# A nanobody against a bacterial transposase

A tryptophan, flanked in space by the phenylalanine and isoleucine of a helix, marked the hydrophobic part of this site on a bacterial transposase. Nearby lay a strand available for backbone hydrogen bonding and a run of acidic residues.

Target sequence: MALIVYNRENSRPQEVTYKGKRTINLDSRGTVYLSKTMSIELGILGGGRVNFAHDDETGDWYICRADNSEGFIVWKDKRCARFSAGFIVQRLMRQAKVERKSVQFMMARMPVEIGGVAYYKILLSNPILR

Starting nanobody: EVQLLESGGGEVQPGGSLRLSCAASGFTISTYRLSWYRQAPGKQREWVSTIRKRGSTEYAESVKGRFTISRDNAKNTLYLQMSSLRAEDTAVYYCAAEKVLIVFPSGRTRPNVVYWGQGTLVTVKP

Co-folded model of the target and the binder:
């Protein structure tokens, strides 16, 4: 539960440390919401662009920061990254067999580094339904 | 820590055989394409062979019929059996774990090496 401050070692000695969840929320309108922690880790809380990546051999899906002009445009939101990706949302919800109007997934804590880019896996096996 | 570690290189006479191993640690090879590459002194690294997750194999024309790639997912290890070795096979051999990703929104695909090994030297003596 406790969030460990990296190697500064002078974090709060007794505090209840909020451990930010790494989540992606999808709704049937095609909107994607990334939790604040996930938005910070991707470096897109102030806006930017993202790509999704699909591994055709495993069926796994990932999200990463896009460094070019072709990524999904992230809208600035002080609370979380938000953007529209209707085709992707539809595919993810179908693959996870979600028939509800919205769903949340946890994200892998550690990215896979490929070509200097961090890819975070979307954990589709355990949808969190509303 | 993620590591690919090659072994089994050495010196061999022409026509001889060697078996290279590539042991993976810190990750599981079962979900990756696995490849061997080689680099002769003064030359660019070239592809040698690939084995896919489901076991299908491909070989560079220069090694077809002489080299056999295999994987043992239970031992987390990739192999290259080399036979009928020739002087032009002299090189440092590298194993690689690769993924092929379809990236959206562009729809582009690219094979990408995720992890490289450190290499093992194979020398075929005259």
């Amino acid at each position: 539960m406790a969030l460990i401050v990296y190697n500064r070692e002078n974090s709060r000695p007794q505090e209840v440390t909020y451990k930010g969840k790494r989540t992606i929320n999808l709704d049937s309108r095609g909107t994607v919401y990334l939790s604040k922690t996930m938005s910070i880790e991707l470096g897109i809380l102030g806006g930017g662009r993202v790509n999704f990546a699909h591994d055709d051999e495993t069926g796994d899906w990932y999200i990463c920061r896009a460094d070019n002009s072709e990524g999904f445009i992230v809208w600035k939101d002080k609370r979380c990254a938000r953007f529209s990706a209707g085709f992707i949302v539809q595919r993810l919800m179908r693959q996870a067999k979600v028939e509800r109007k919205s769903v949340q997934f946890m994200m892998a804590r550690m990215p896979v580094e490929i070509g200097g880019v961090a890819y975070y896996k979307i954990l589709l096996s355990n949808p969190i339904l509303r | 820590e993620v590591q690919l570690l090659e072994s089994g290189g050495g010196e061999v006479q022409p026509g001889g055989s060697l078996r290279l191993s590539c042991a993976a640690s810190g990750f599981t090879i079962s979900t990756y394409r696995l490849s061997w590459y080689r680099q002769a002194p003064g030359k660019q690294r070239e592809w040698v062979s690939t084995i896919r997750k489901r076991g299908s194999t491909e070989y560079a024309e220069s090694v077809k019929g002489r080299f056999t790639i295999s994987r043992d997912n239970a031992k987390n290890t990739l192999y290259l059996q080399m036979s009928s070795l020739r002087a032009e096979d002299t090189a440092v051999y590298y194993c690689a774990a690769e993924k092929v990703l379809i990236v959206f929104p562009s729809g582009r695909t690219r094979p990408n090496v995720v992890y490289w090994g450190q290499g093992t030297l194979v020398t075929v003596k005259p």

Every structure and binding outcome described here was computed, not measured. Numbering is sequential along each chain and follows no antibody scheme.

At the start, the nanobody's CDR3 loop paired with the backbone of target Phe52 and His54, while CDR2 reached target Glu57. Each trial mutated the baseline, meaning the best nanobody so far. Residues belong to the nanobody unless labelled as the target's.

## Trial 1: Ile102 to Phe, Pro105 to Val

Ile102 shared a backbone hydrogen bond with target His54, and Pro105 rested against target Glu70, Gly71 and Phe72. The variant was predicted to bind far less tightly than the baseline and was dropped. It could not be placed reliably, so no contacts explained the loss.

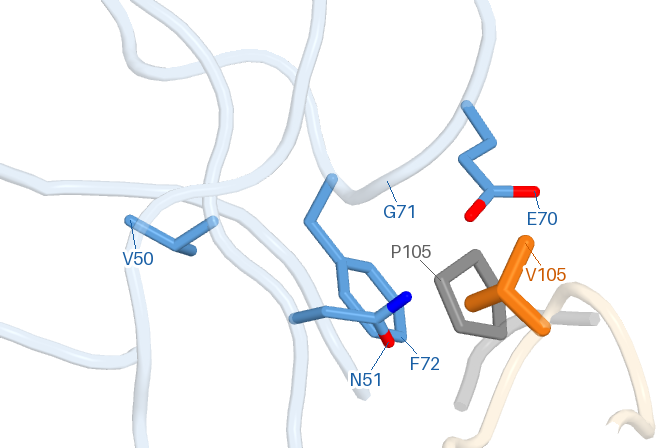
Pro105 to Val near target Asn51, Glu70, Gly71 and Phe72, with the old side chain gray, the new one orange and target residues blue. The close-ups each come from a single predicted structure, whose polar contacts are dashed; the text counts only contacts that most of the models share.

## Trial 2: Lys53 to Asp, Val100 to Arg, Phe104 to Tyr

Lys53 hydrogen-bonded to the backbone of target Glu57, Val100 grazed target His54 to Asp56, and Phe104 lay against target Trp61, Phe87 and Ile88. The predicted verdict was an improvement, and the variant became the baseline.

Arg100 formed salt bridges with target Asp56 and Glu57. Tyr104 kept the ring's packing and added a hydrogen bond to target Arg91. These gains may have outweighed the repulsion between Asp53 and target Glu57.

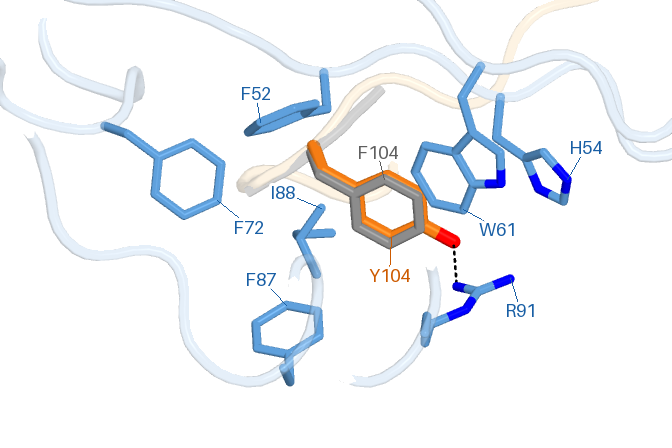
Phe104 to Tyr among target Trp61, Phe87, Ile88 and Arg91.

## Trial 3: Arg52 to Lys, Asp53 to Lys, Thr109 to Val

Arg52 formed a salt bridge with target Glu57, Asp53 sat near that same carboxylate, and Thr109 had no lasting contact. The modelled complex seemed about as tightly bound, and the baseline stood. Both lysines only brushed the target, so relief of repulsion perhaps offset the lost bridge.

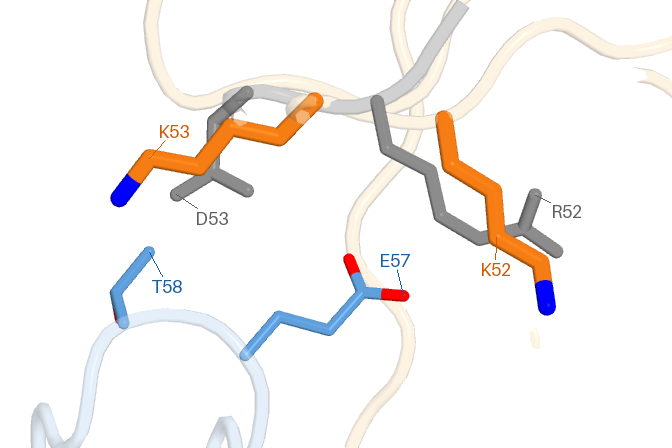
Asp53 to Lys and Arg52 to Lys beside target Glu57 and Thr58.

## Trial 4: Arg100 to Ser, Leu101 to Ile, Arg108 to Tyr

Arg100 paired with target Asp56 and Glu57, and Arg108 with target Glu70. Leu101 touched target Ala53, Asp55, Tyr62 and Tyr119. In prediction, the variant performed far worse than the baseline and was discarded. No dependable pose emerged, though removing two positive charges from an acidic interface was a plausible cause.

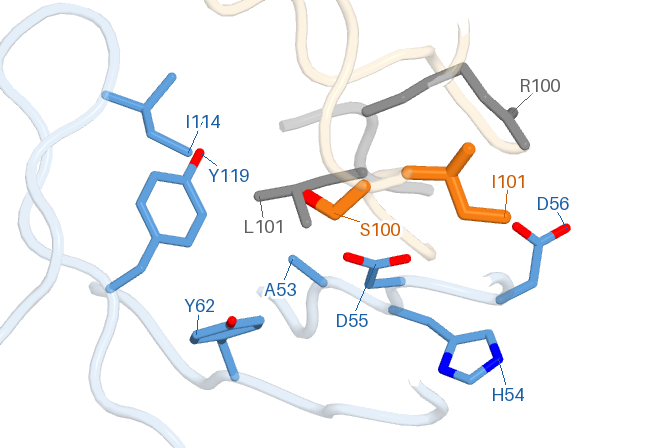
Leu101 to Ile and Arg100 to Ser near target Ala53, Asp55, Asp56 and Tyr119.

## Trial 5: Arg52 to Lys, Glu98 to Ser, Arg100 to Val

Both arginines bridged to target Glu57, Arg100 also reached target Asp56, and Glu98 had no steady partner. The mutations were predicted to help binding and were carried forward.

The pose shifted. Lys52 bridged to target Asp56, Val100 settled against target Ala53, His54, Tyr62 and Tyr119, and Leu101 paired with the backbone of target His54. Valine thus took over much of Leu101's former surface. That packing and the loss of a negative charge may both have contributed, but neither was tested alone.

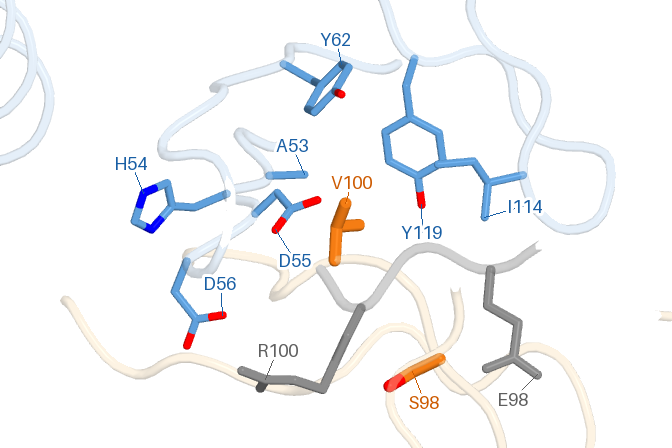
Arg100 to Val and Glu98 to Ser with target Ala53, His54, Tyr62 and Tyr119.

## Trial 6: Lys52 to Arg, Tyr104 to Phe, Asn112 to Glu

Lys52 held target Asp56, while Tyr104 and Asn112 now hydrogen-bonded to target Glu70 and Tyr119, respectively. Binding was expected to be greatly diminished, and the baseline stayed.

Arg52 lost contact, Glu112 lay against target Ile114, and Phe104 occupied the patch around target Trp61, much as at the start. The mutations together apparently favored the earlier arrangement.

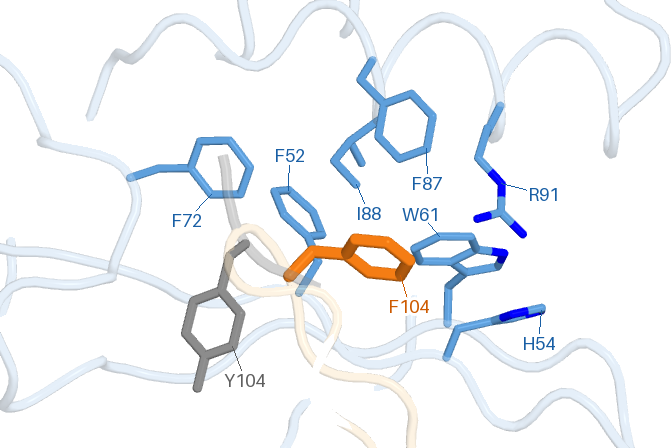
Tyr104 to Phe among target Phe52, Trp61, Phe72, Phe87 and Ile88.

## Trial 7: Lys52 to Tyr, Gly107 to Ile

Lys52 engaged target Asp56 and Glu57, and Gly107 skimmed target Phe87. The computed complex bound far less tightly than the baseline and was set aside. Neither new side chain found a steady partner, and the pose moved. Tyrosine could not supply lysine's charge, and isoleucine may have restricted a loop that needed glycine's flexibility.

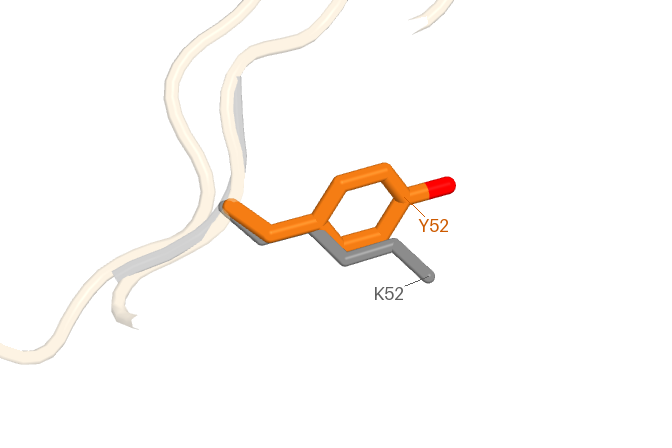
Lys52 to Tyr, with the old binder laid onto the new pose and no target residue close enough to draw.

## Trial 8: Lys52 to Arg, Leu101 to Val, Gly107 to Val

Lys52 bridged to target Asp56, Leu101 paired with target His54, and Gly107 lay just within reach of target Phe87. The prediction was a large setback, so nothing was kept.

In a shifted pose, Arg52 only grazed target Glu57 and Val107 had no stable contact. Val101 replaced Val100 against target Ala53, suggesting that CDR3 had slipped toward its earlier alignment.

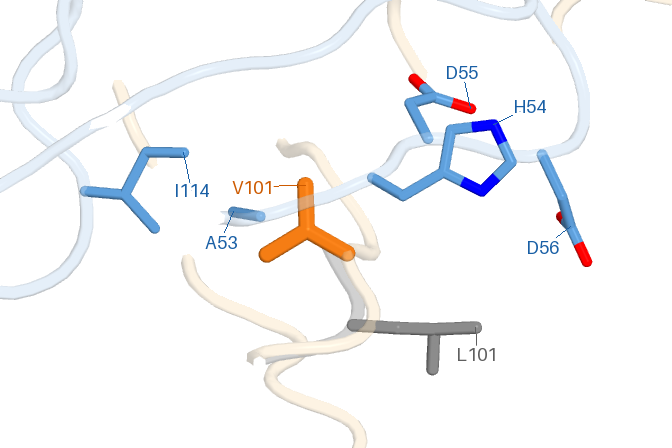
Leu101 to Val beside target Ala53, His54 and Asp55.

## Trial 9: Arg33 to Gly, Lys99 to Ser, Pro105 to Gly

Arg33 in CDR1 brushed target Asp56, Lys99 leaned on target Ile114, and Pro105 on target Gly71 and Phe72. The modelled complex seemed much more loosely bound, and the baseline remained.

Ser99 still met target Ile114, but both glycines made little or no contact. The pose shifted, drawing Val100 off target Ala53 and Tyr62. Losing proline's packing and rigidity may have unsettled the loop.

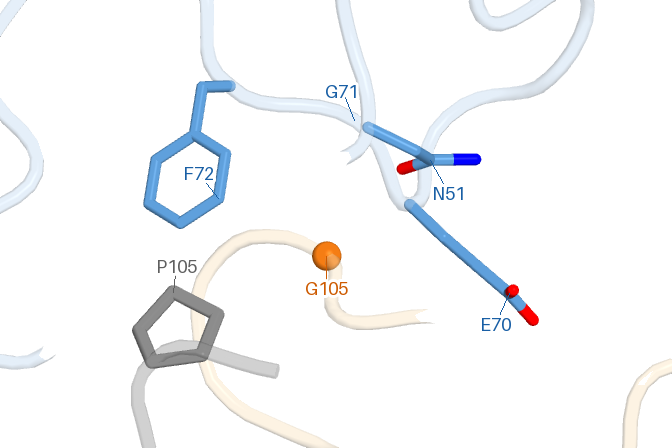
Pro105 to Gly near target Asn51, Glu70, Gly71 and Phe72, with the old binder laid onto the new pose.

## Trial 10: Asp53 to Lys, Thr109 to Val

Asp53 still faced the like charge of target Glu57, and Thr109 had no regular partner. The variant was predicted to perform better than the baseline and replaced it.

Lys53 bridged to target Asp55 and met target Glu57 through packing and a backbone hydrogen bond. Val109 stayed unengaged, making the charge reversal the likelier cause. Both mutations had been part of the neutral trial 3, so their value seemed to depend on the surrounding sequence and pose.

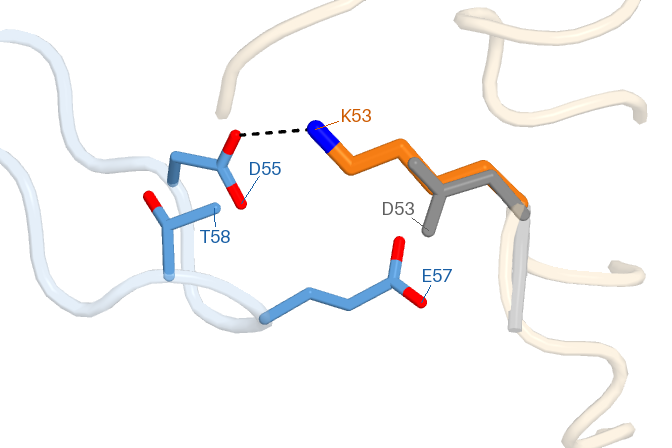
Asp53 to Lys beside target Asp55, Glu57 and Thr58.

## Trial 11: Lys53 to Val, Ser56 to Arg, Arg110 to Leu

Lys53 engaged target Asp55 and Glu57, Ser56 had no steady contact, and Arg110 grazed target Glu70. The mutations were computed to be roughly neutral for binding and were not adopted.

Val53 kept only the backbone hydrogen bond, while Arg56 and Leu110 found no partners. Avoiding a negative charge at position 53 may therefore have mattered more than making a salt bridge.

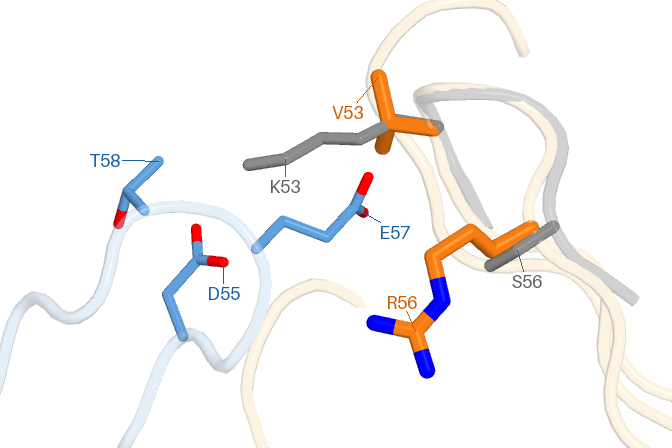
Lys53 to Val and Ser56 to Arg with target Asp55, Glu57 and Thr58.

## Trial 12: Lys52 to Asn, Leu101 to Gln

Both residues met target Asp56, Lys52 by a salt bridge and Leu101 by packing. Expected binding was sharply diminished, and the baseline held. Asn52 still touched target Glu57 and Gln101 kept the backbone bond to target His54. Neither held target Asp56, which probably accounted for the loss.

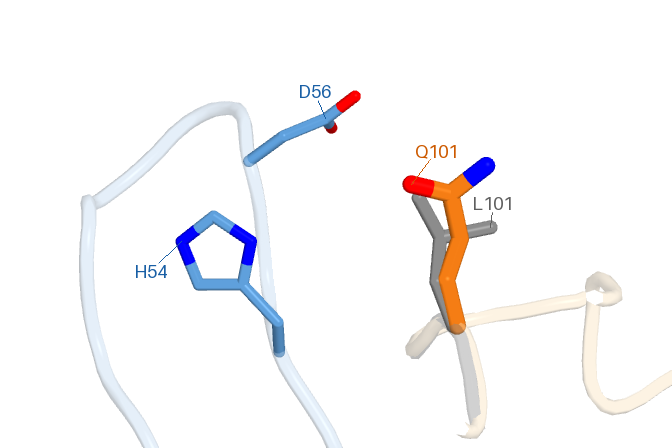
Leu101 to Gln beside target His54 and Asp56.

## Trial 13: Val100 to Arg, Leu101 to Gln

Val100 nestled among target Ala53, His54, Tyr62, Ile114 and Tyr119, with Leu101 against target Asp56. The variant was predicted to bind far less tightly than the baseline and was dropped.

Arg100 hydrogen-bonded to target Tyr62 but covered less of the patch and formed none of its trial 2 salt bridges. Arginine seemed to suit only the earlier pose, although Gln101, again lacking leucine's packing, could also explain the result.

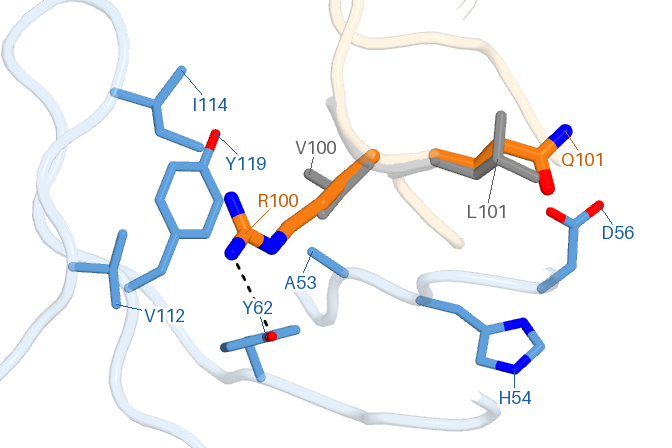
Val100 to Arg and Leu101 to Gln among target Ala53, His54, Tyr62 and Tyr119.

## Trial 14: Arg54 to Gly, Leu101 to Trp, Arg110 to Tyr

Arg54 held target Glu57 through hydrogen bonds and packing, Leu101 met target His54 and Asp56, and Arg110 skimmed target Glu70. The computed result was a setback, leaving the baseline in place.

Trp101 preserved leucine's contacts and added a hydrogen bond to target Asp56. However, Gly54 kept only a backbone bond, Tyr110 was unengaged, and Val100 left target Ile114. These losses may have outweighed the gain.

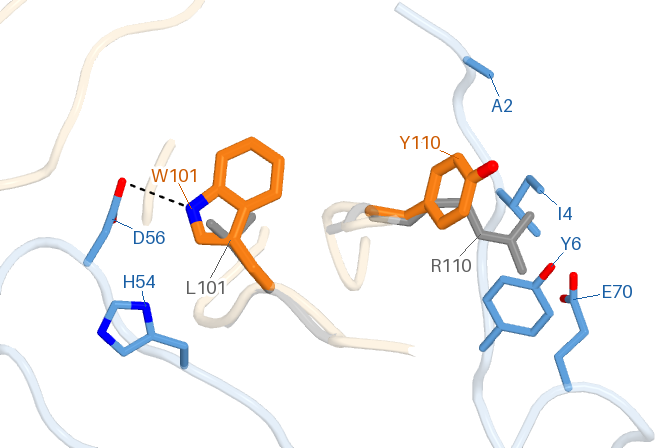
Leu101 to Trp and Arg110 to Tyr with target His54, Asp56 and Glu70.

## Trial 15: Lys52 to Gln, Tyr104 to Arg

Lys52 bridged to target Asp56, and Tyr104 rested on target Asn51 and Glu70. The modelled complex seemed more loosely bound and was not retained.

Gln52 offered target Asp56 a neutral hydrogen bond, probably a poorer match for a carboxylate. Arg104 bridged to target Glu70, but Arg108 lost its own bridge there.

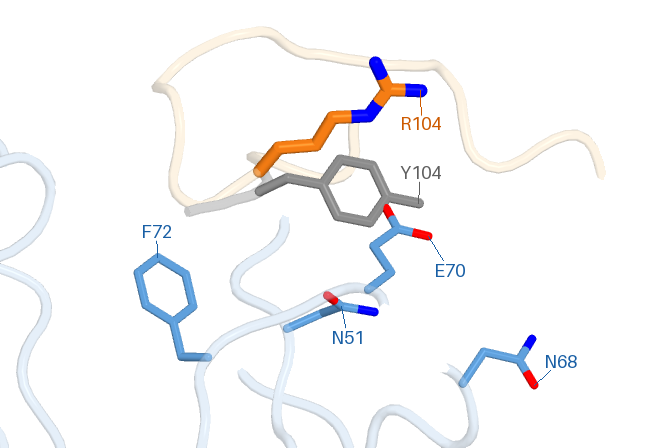
Tyr104 to Arg near target Asn51, Asn68, Glu70 and Phe72.

## Trial 16: Lys52 to Arg, Lys53 to Ile, Tyr104 to Phe

The lysines paired with target Asp56 and Asp55, and Tyr104 touched target Asn51 and Glu70. In prediction, the variant performed worse than the baseline, which stayed.

Arg52 kept its salt bridge, Ile53 retained only a backbone bond, and Phe104 lost target Asn51. Arg54 also gave up a hydrogen bond to target Glu57. Small losses may have accumulated, but the contacts singled out no cause.

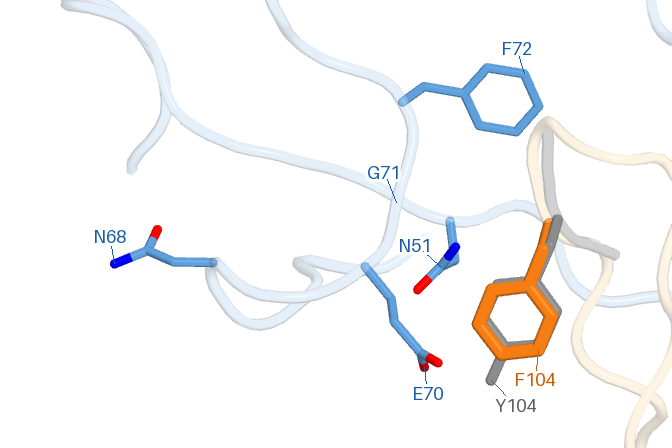
Tyr104 to Phe near target Asn51, Glu70 and Phe72.

## Trial 17: Arg54 to His, Tyr104 to Ser, Arg108 to Lys

Arg54 gripped target Glu57, while Tyr104 and Arg108 both met target Glu70. The mutations were predicted to be about neutral for binding and were not kept.

His54 maintained packing and hydrogen bonding with target Glu57. Ser104 merely brushed target Phe72 and Lys108 disengaged, suggesting that the old contacts at those two positions contributed little.

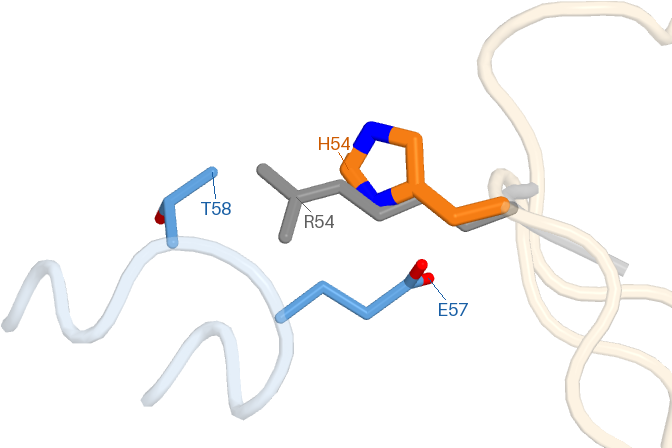
Arg54 to His beside target Glu57 and Thr58.

## Trial 18: Tyr104 to Arg, Arg108 to Gly

Tyr104 lay against target Asn51 and Glu70, and Arg108 bridged to the latter. Expected binding was essentially unaltered, and the baseline stood.

Arg104 only grazed target Phe72, and Gly108 made no lasting contact. Tolerance of Arg104 here pointed to Gln52 as the likelier liability in trial 15.

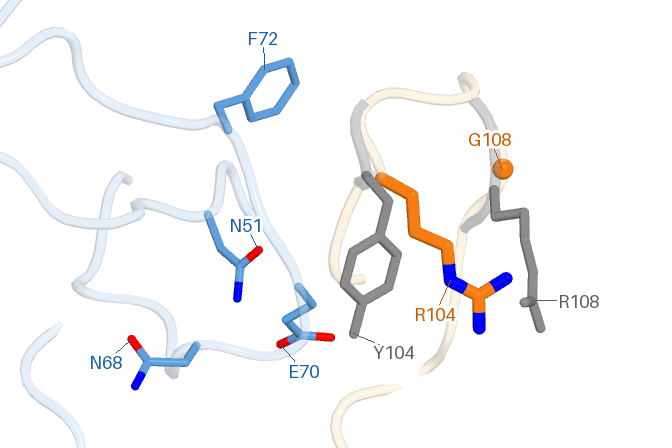
Tyr104 to Arg and Arg108 to Gly near target Asn51, Glu70 and Phe72.

## The resulting nanobody

The best design came from trial 10. It had a confidently modelled interface and was predicted to bind far better than the start. Its net mutations were Arg52 to Lys, Glu98 to Ser, Phe104 to Tyr and Thr109 to Val.

Final sequence: EVQLLESGGGEVQPGGSLRLSCAASGFTISTYRLSWYRQAPGKQREWVSTIKKRGSTEYAESVKGRFTISRDNAKNTLYLQMSSLRAEDTAVYYCAASKVLIVYPSGRVRPNVVYWGQGTLVTVKP

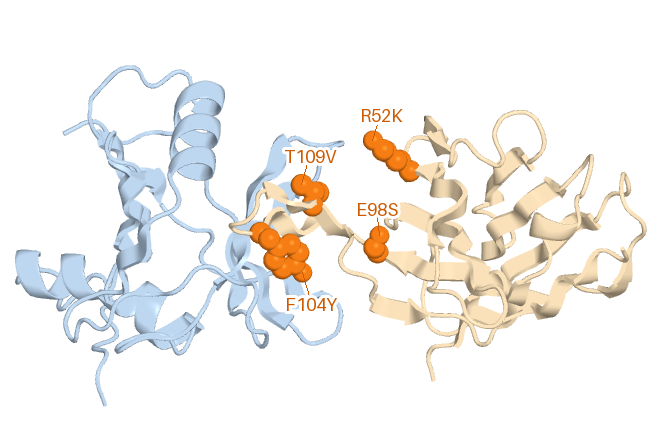
The whole final complex, with the target pale blue, the nanobody pale orange and side chains differing from the start as orange spheres.

## What the target wanted from a binder

At the acidic run of target Asp55, Asp56 and Glu57, the predictions favored lysine at nanobody position 52, a non-acidic residue at 53, and a side chain able to pack and hydrogen-bond at 54, such as arginine or histidine.

In CDR3 they favored a compact hydrophobic Val100 against target Ala53, Tyr62 and Tyr119, with Leu101 and Val103 pairing with the target strand. Val103 covered target Trp61, Phe87 and Ile88, where Phe104 had begun, and Pro105 fitted against target Gly71 and Phe72. Positions 104 and 108 accepted several polar or small residues in this pose.

The changes to avoid were replacing Lys52, Leu101 or Pro105, enlarging Gly107, and putting arginine at 100 once valine was seated. Each accompanied weaker predicted binding, although always alongside other mutations, so their individual costs remained inferences.